The target is the DEK C-terminal domain-containing protein of Larinioides sclopetarius, possibly a single domain of it.

Target sequence: MAFLGRSKKVDLQCLAEELGETVTKDMKVVDLKKKILGSTEYEEEFVKELLERIVNEREEEIKRQNELETMFYGSDDVIVCSAIC

Starting minibinder: MDPELRELWIRFEENYERGKDRVRRRPNASPEEKAKLERFLEVIAELNEGRFLRHLRRLRARGASRREIRRQRRRVRRRLREYRREGLRLIYQ

Here is the predicted structure of the unmutated complex.
């Protein structure tokens, strides 16, 4: 519960989806938290571990995207990097 | 097949073709450039794999059988091995 209060919206969206909940673009953070806490799959320890994995994966993806951008700095391949990302 | 999974598969193959096209445009790459091309292809593979595995977890949460998820995971891993092998062949041919 408190651990959800520090979470970014993008991570809460992913968490709700991985718990099997339907997520829409117009859902606010409070709606996402309600969906997560009301999920039949909700168990605090499980959800904490799942959230940690979600955050780590997002951070790793950002690292890879930044690496691609560095590889193509000022080159014709900017279009390739954008399409991949 | 799940429509979202099909779309991810299509996007994976498009990204693979973009990577391959970059390698083809560098037929006389120096050893340093070849190392950069290798890393470029590997980063694409890592991004695609992460996205597939994340989607498979969502499918499992929505009721997809464990057998189906394992089958899809094996298929993705096989395709990534093929892509990596083909990429090296193109760089060092």
């Amino acid at each position: 519960m408190a651990f959800l209060g520090r979470s970014k919206k993008v991570d809460l969206q992913c968490l709700a989806e991985e718990l099997g909940e339907t997520v829409t673009k117009d859902m606010k953070v409070v709606d996402l938290k309600k969906k997560i806490l009301g999920s039949t799959e909700y168990e605090e320890e499980f959800v904490k571990e799942l959230l940690e994995r979600i955050v780590n994966e997002r951070e790793e993806e950002i690292k890879r995207q930044n690496e691609l951008e560095t590889m193509f700095y000022g080159s014709d391949d900017v279009i390739v990097c954008s399409a991949i990302c | 097949m799940d429509p979202e999974l099909r779309e991810l598969w299509i996007r994976f193959e498009e990204n693979y073709e973009r990577g391959k096209d970059r390698v083809r445009r560098r037929p006389n790459a120096s050893p340093e450039e070849k190392a950069k091309l290798e890393r470029f292809l590997e980063v694409i593979a890592e991004l695609n794999e992460g996205r597939f595995l994340r989607h498979l977890r969502r499918l499992r949460a929505r009721g997809a059988s464990r057998r189906e998820i394992r089958r899809q995971r094996r298929r993705v891993r096989r395709r990534l091995r093929e892509y990596r092998r083909e990429g090296l062949r193109l760089i060092y041919q």

All structures and outcomes here are predictions from a structural model, and none has been measured.

Trial 1 changes binder Glu46 to Met and Leu47 to Phe, both in helix 2. Predicted affinity falls sharply. In the starting design, which is the baseline, Glu46 forms a salt bridge with target Arg64, and Leu47 lies against target Glu61, Arg64 and Leu68. The variant cannot be placed reliably, perhaps because Met gives up the charge pair or Phe crowds the helix contact.

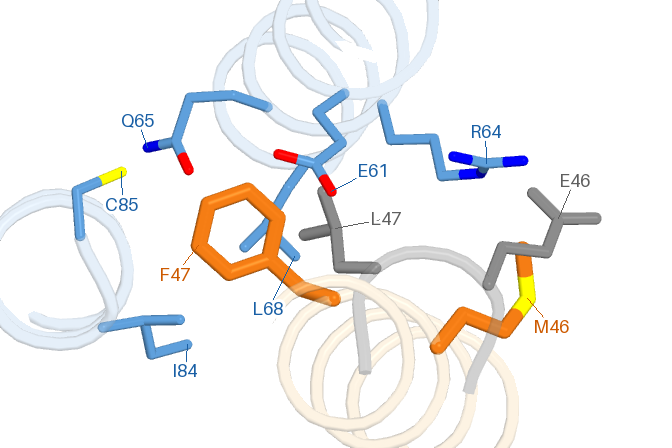
Leu47 to Phe and Glu46 to Met near target Glu61, Arg64 and Leu68, with old side chains gray, new ones orange and target residues blue. Throughout, dashed lines are the polar contacts of just the one model drawn; some don't hold up in repeat predictions, and the text doesn't count them.

Trial 2 changes binder Arg18 to Asp, Arg39 to Lys, Arg57 to Tyr and Ala61 to Ser. Predicted affinity is far lower. In the baseline, Arg18 touches target Val80 and Ala83, Arg39 pairs with target Glu67, Arg57 pairs with target Glu18 and Glu57, and Ala61 touches target Glu18. No dependable complex emerges. Removing positive charge that faces glutamates is one possible cause.

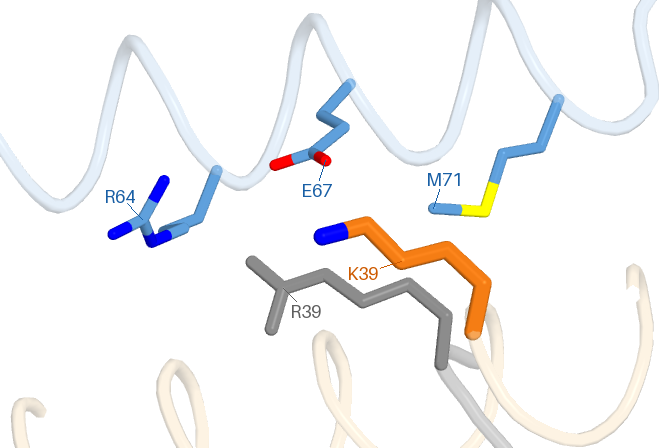
Arg39 to Lys beside target Arg64, Glu67 and Met71.

In trial 3, binder Leu37 changes to His and Phe40 to Met. Predicted affinity drops steeply. Leu37 has no steady contact, while Phe40 sits against the target's hydrophobic Leu68, Met71 and Phe72. The variant's position is uncertain, and the contacts do not show which replacement is responsible.

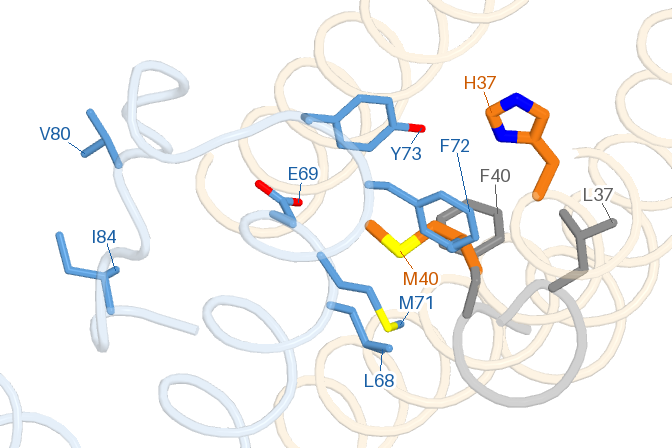
Phe40 to Met and Leu37 to His near target Leu68, Met71 and Phe72.

Trial 4 changes binder Arg26 to Val, Arg39 to Lys, Phe40 to Trp and Leu47 to Phe. Predicted affinity is much lower. Arg26, in a loop, only grazes target Asp77, but the other three lie along the target helix running from Glu61 to Met71. Larger rings at 40 and 47 may not fit there, though the variant yields no trustworthy structure to check.

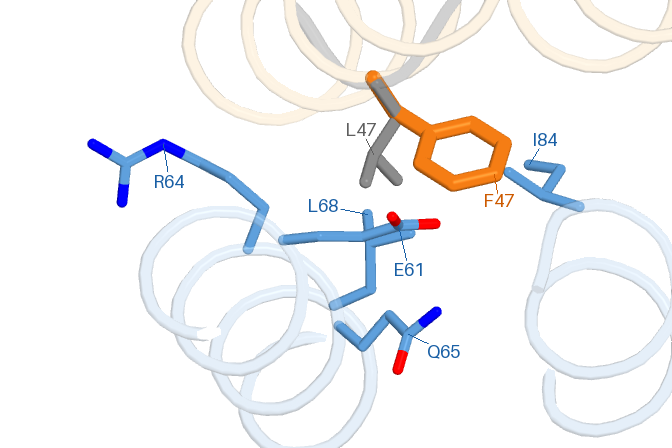
Leu47 to Phe, overlaid on the earlier design's pose, with target Glu61, Arg64 and Leu68.

Trial 5 changes binder Phe40 to Glu and Arg51 to His. Predicted affinity falls a long way, and the binding mode is unresolved. Glu would put a charge against hydrophobic target Leu68, Met71 and Phe72. His, shorter and mostly neutral, is unlikely to keep Arg51's salt bridge to target Glu61 or its hydrogen bond to the backbone of target Ile84.

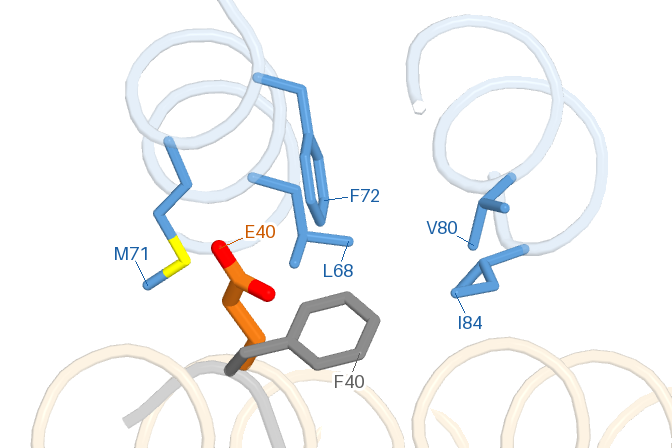
Phe40 to Glu, overlaid on the earlier design's pose, with target Leu68, Met71 and Phe72.

In trial 6, binder Val43 changes to Leu and Phe52 to Met, both in helix 2. Predicted affinity rises. Leu43 keeps valine's contacts with target Arg64, Glu67 and Leu68 and also reaches Met71. Binder Glu46 now rests against target Arg64, and binder Arg39 no longer sits close to that like charge. Position 52 has no steady contact either way, so fuller packing at 43 is the likelier, though untested, explanation. This variant becomes the baseline.

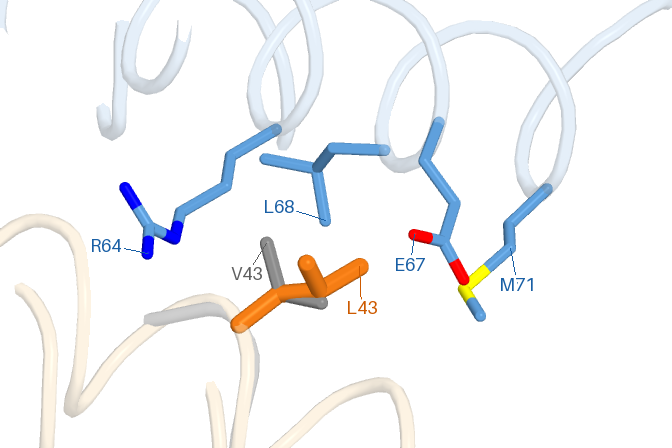
Val43 to Leu among target Arg64, Glu67, Leu68 and Met71.

Trial 7 changes binder Arg39 to His and Leu47 to Glu. Predicted affinity is far lower, with no well-defined complex. His probably gives up Arg39's salt bridge with target Glu67. Leu47 lies against target Glu61 and Arg64, where a carboxylate would replace nonpolar packing and could repel Glu61.

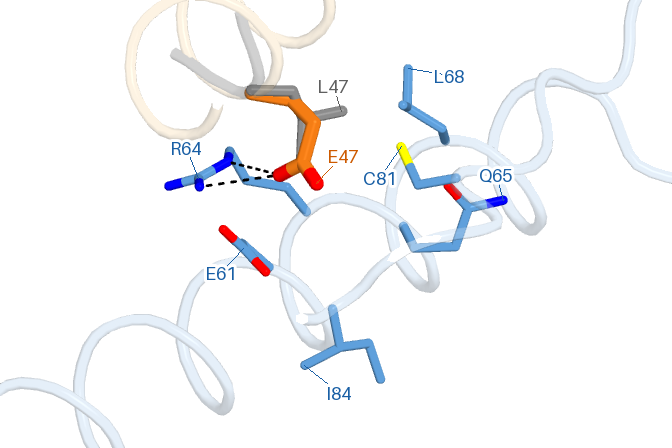
Leu47 to Glu near target Glu61, Arg64 and Gln65.

Trial 8 changes binder Arg54 to Gln and Arg58 to Ser, further along helix 2. There is a large fall in predicted affinity. These arginines form salt bridges with target Glu61 and Glu17 respectively, which neutral side chains cannot do. The variant finds no convincing position, suggesting that at least one of these charge pairs matters.

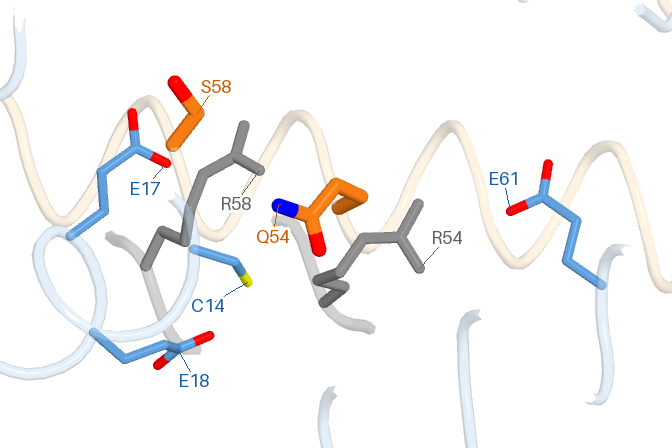
Arg54 to Gln and Arg58 to Ser facing target Glu17, Glu18 and Glu61.

In trial 9, binder Asn15, in helix 1, changes to Lys, as does Arg51. Predicted affinity is about the same. Lys15 trades contact with target Ile84 for a hydrogen bond to the backbone of target Cys85. Lys51 only brushes target Glu61, losing arginine's salt bridge and backbone hydrogen bond, while binder Lys36 gains contact with target Met71 and Phe72. Gains and losses may cancel, and the baseline stays.

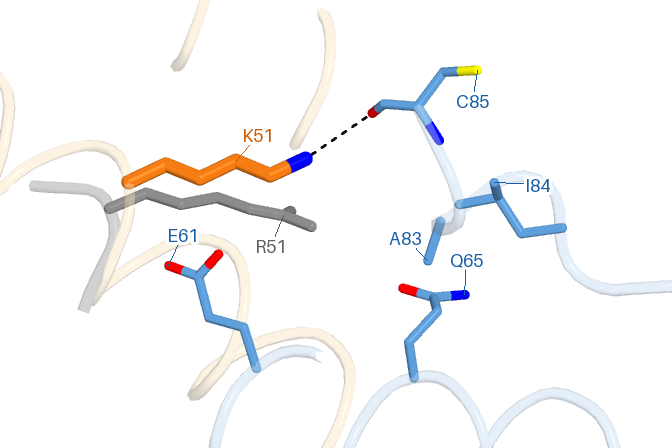
Arg51 to Lys near target Glu61, Ile84 and Cys85.

Trial 10 changes binder Leu47 to Lys and Ala61 to Lys. Predicted affinity falls heavily, and the model cannot settle on a complex. Lys47 would bring a positive charge next to target Arg64 where leucine packs. Lys61 might pair with target Glu18, but could be too long for a spot that alanine already fills.

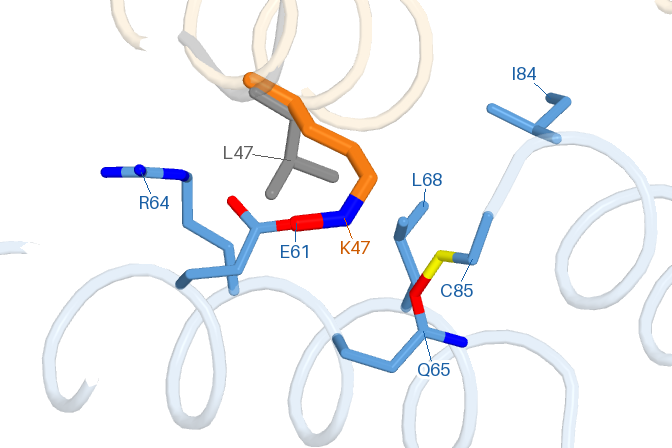
Leu47 to Lys near target Glu61, Arg64 and Leu68.

Trial 11 changes binder Asn15 to Gln and Phe40 to Tyr. Predicted affinity is higher. The binder shifts on the target, and both positions lose contact with target Ile84. Tyr40 still covers target Leu68, Met71 and Phe72, while Gln15 just grazes Leu68. Binder Arg22 gains a hydrogen bond to target Ser75, and binder Lys36 gains one to the backbone of target Met71. The benefit may come from this reseating more than from either side chain's own contacts. Both replacements enter the baseline.

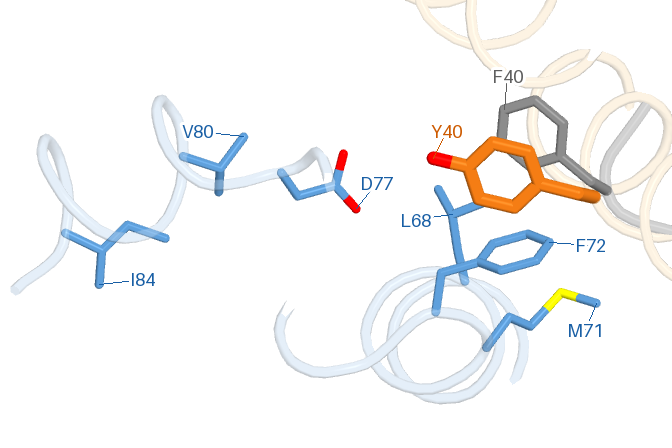
Phe40 to Tyr against target Leu68, Met71 and Phe72.

In trial 12, binder Arg22 changes to Gln, Tyr40 to Ile, Leu47 to Trp and Arg51 to Lys. Predicted affinity is much lower, and no reliable arrangement appears. Gln cannot keep Arg22's salt bridge with target Asp77, and Trp47 may be too bulky against target Glu61, Arg64 and Gln65. Lys51 is tolerated alongside Lys15 in trial 9, which makes it a weaker suspect.

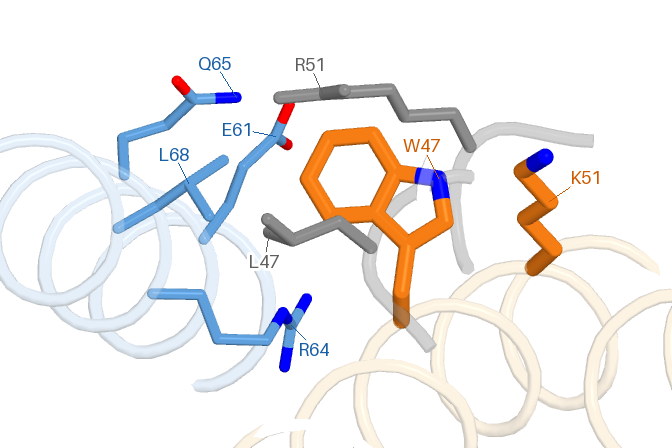
Leu47 to Trp and Arg51 to Lys near target Glu61, Arg64 and Gln65.

Trial 13 changes binder Tyr40 to Met, Leu47 to Ile, Arg62 to Lys and Arg85 to Glu. Predicted affinity rises. Met40 keeps target Leu68, Met71 and Phe72 and adds Ile79, while Ile47 keeps target Glu61, Arg64 and Gln65 and adds Cys81. Binder Ile44 also reaches target Ile79, and binder Arg22 gains a hydrogen bond to the backbone of target Asp77. Neither Lys62 nor Glu85, in helix 3, makes steady contact, so closer packing with the target's tail plausibly explains the gain. Met40's poor showing in trial 3 may therefore reflect His37 or the different background. All four replacements join the baseline.

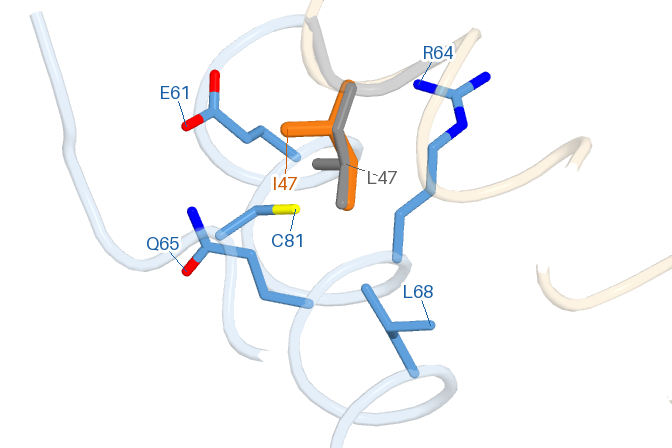
Leu47 to Ile among target Glu61, Arg64, Gln65 and Cys81.

Trial 14 changes binder Gln15 to Arg and Asn48 to Gln. Predicted affinity falls. Position 15 moves from target Cys81 to Ile79, and position 48 loses its faint touch on Cys81. Binder Ile47 also lets go of target Cys81, and binder Arg54 of target Cys85, suggesting a looser hold on the tail.

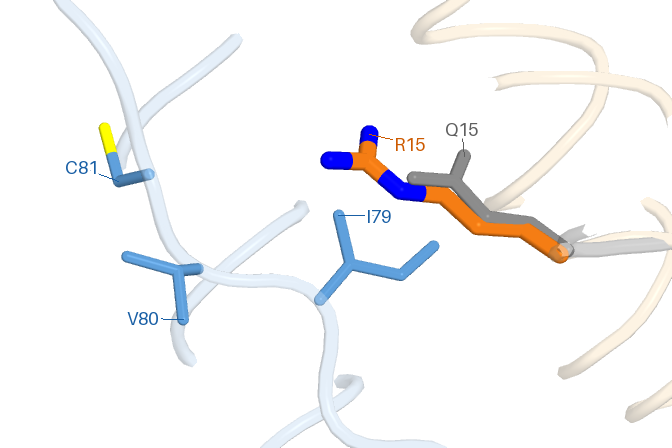
Gln15 to Arg beside target Ile79, Val80 and Cys81.

In trial 15, binder Arg22 changes to Thr and Glu46 to Gln. Predicted affinity is essentially unchanged. Thr22 touches target Phe72 and Asp77 but loses arginine's hydrogen bonds and salt bridge. Binder Arg26 now pairs with target Asp77, apparently compensating. Gln46 holds target Arg64 by a hydrogen bond instead of a salt bridge. The baseline is kept.

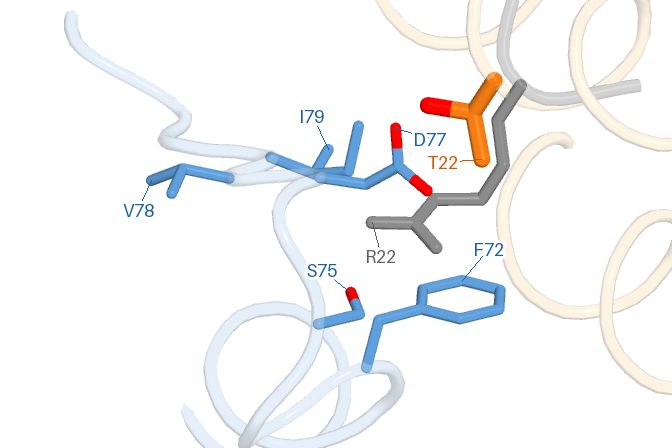
Arg22 to Thr near target Phe72, Ser75 and Asp77.

Trial 16 changes binder Leu37 to Ile, Arg39 to Lys, Leu43 to Trp and Arg57 to Tyr. Predicted affinity drops sharply, leaving the binder's placement in doubt. Trp may overfill Leu43's site against target Arg64, Glu67 and Leu68, and Tyr cannot keep Arg57's salt bridges to target Glu18 and Glu57. The milder replacements could also disturb contacts, at 37 with target Phe72 and at 39 with target Glu67.

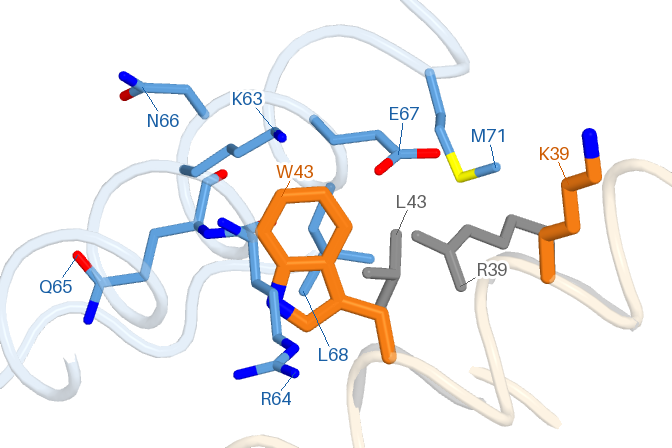
Leu43 to Trp and Arg39 to Lys, overlaid on the earlier design's pose, with target Arg64, Glu67, Leu68 and Met71.

Trial 17 changes binder Leu43 to Arg, Ile44 to Leu, Asn48 to Leu and Arg58 to Met. Predicted affinity is far lower, with no credible complex. Arg43 would place a like charge beside target Arg64, and Met58 cannot keep the salt bridge to target Glu17. Reshaping positions 44 and 48, near target Cys81, may also contribute.

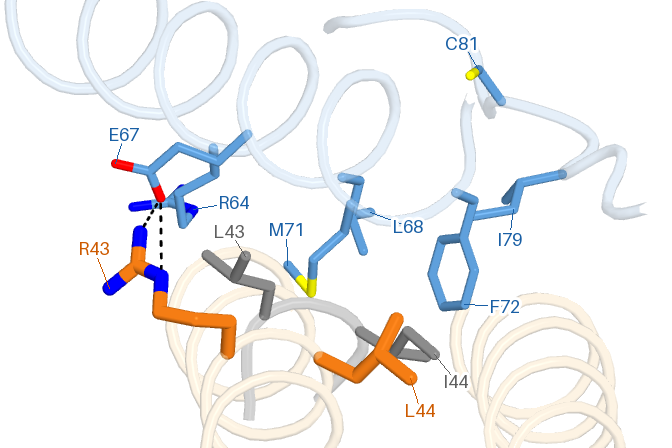
Leu43 to Arg and Ile44 to Leu near target Arg64, Leu68, Ile79 and Cys81.

In trial 18, binder Gln15 changes to Met and Glu46 to Trp. Predicted affinity is lower. Met15 leaves target Cys81 and only skims Leu68 and Ile79. Trp46 still rests on target Arg64 but has no salt bridge. Binder Lys36 loses its hold on target Met71, and binder Arg22 its hydrogen bond to the backbone of target Asp77. The added hydrophobic surface seems not to repay these losses.

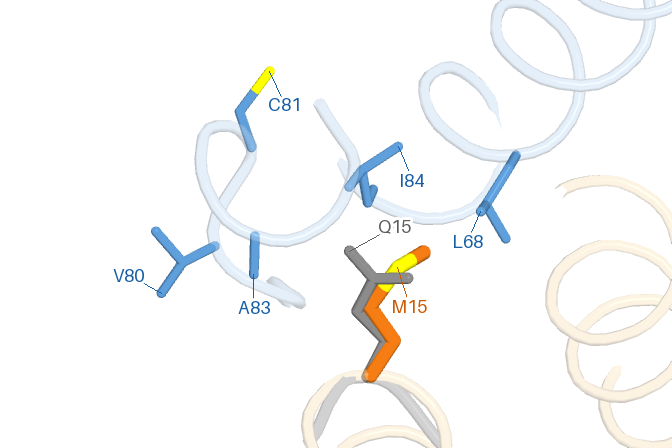
Gln15 to Met near target Leu68, Val80 and Cys81.

The best design is the one from trial 13, with a confidently modelled interface and much higher predicted affinity than the start. It carries Asn15 to Gln, Phe40 to Met, Val43 to Leu, Leu47 to Ile, Phe52 to Met, Arg62 to Lys and Arg85 to Glu.

Final sequence: MDPELRELWIRFEEQYERGKDRVRRRPNASPEEKAKLERMLELIAEINEGRMLRHLRRLRAKGASRREIRRQRRRVRRRLREYREEGLRLIYQ

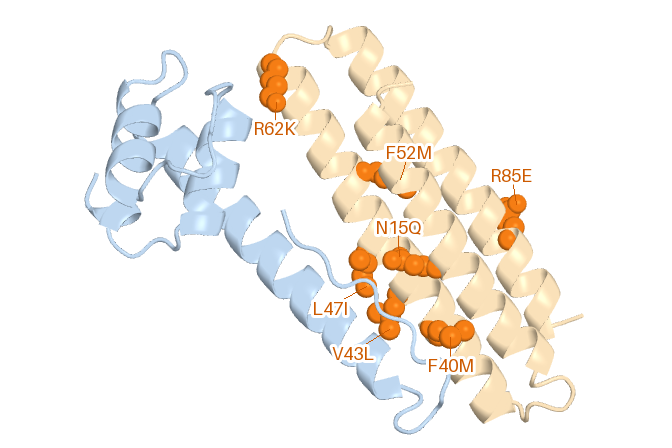
The whole final complex, with the target pale blue, the binder pale orange and side chains that differ from the start as orange spheres.

The predictions favor a hydrophobic stripe on binder helix 2, with Met40, Leu43, Ile44 and Ile47 covering the target helix around Arg64, Leu68 and Met71, along with Phe72 and the tail residues Ile79 and Cys81. Position 40 also accommodates Phe or Tyr, while 43 and 47 appear to suit medium-sized aliphatic side chains. Around this stripe, the predictions favor binder arginines facing target acids: 39 with Glu67, 51 and 54 with Glu61, 57 with Glu18 and Glu57, 58 with Glu17, and 22 or a neighbor with Asp77. Glu or Gln at binder position 46 suits target Arg64, and Gln at 15 suits target Cys81.

The changes to avoid are charges or Trp at binder positions 40, 43 and 47, Phe at 47, and loss of the arginines at 54, 57 and 58. Every trial combines replacements, so these preferences are inferred from patterns and none is isolated.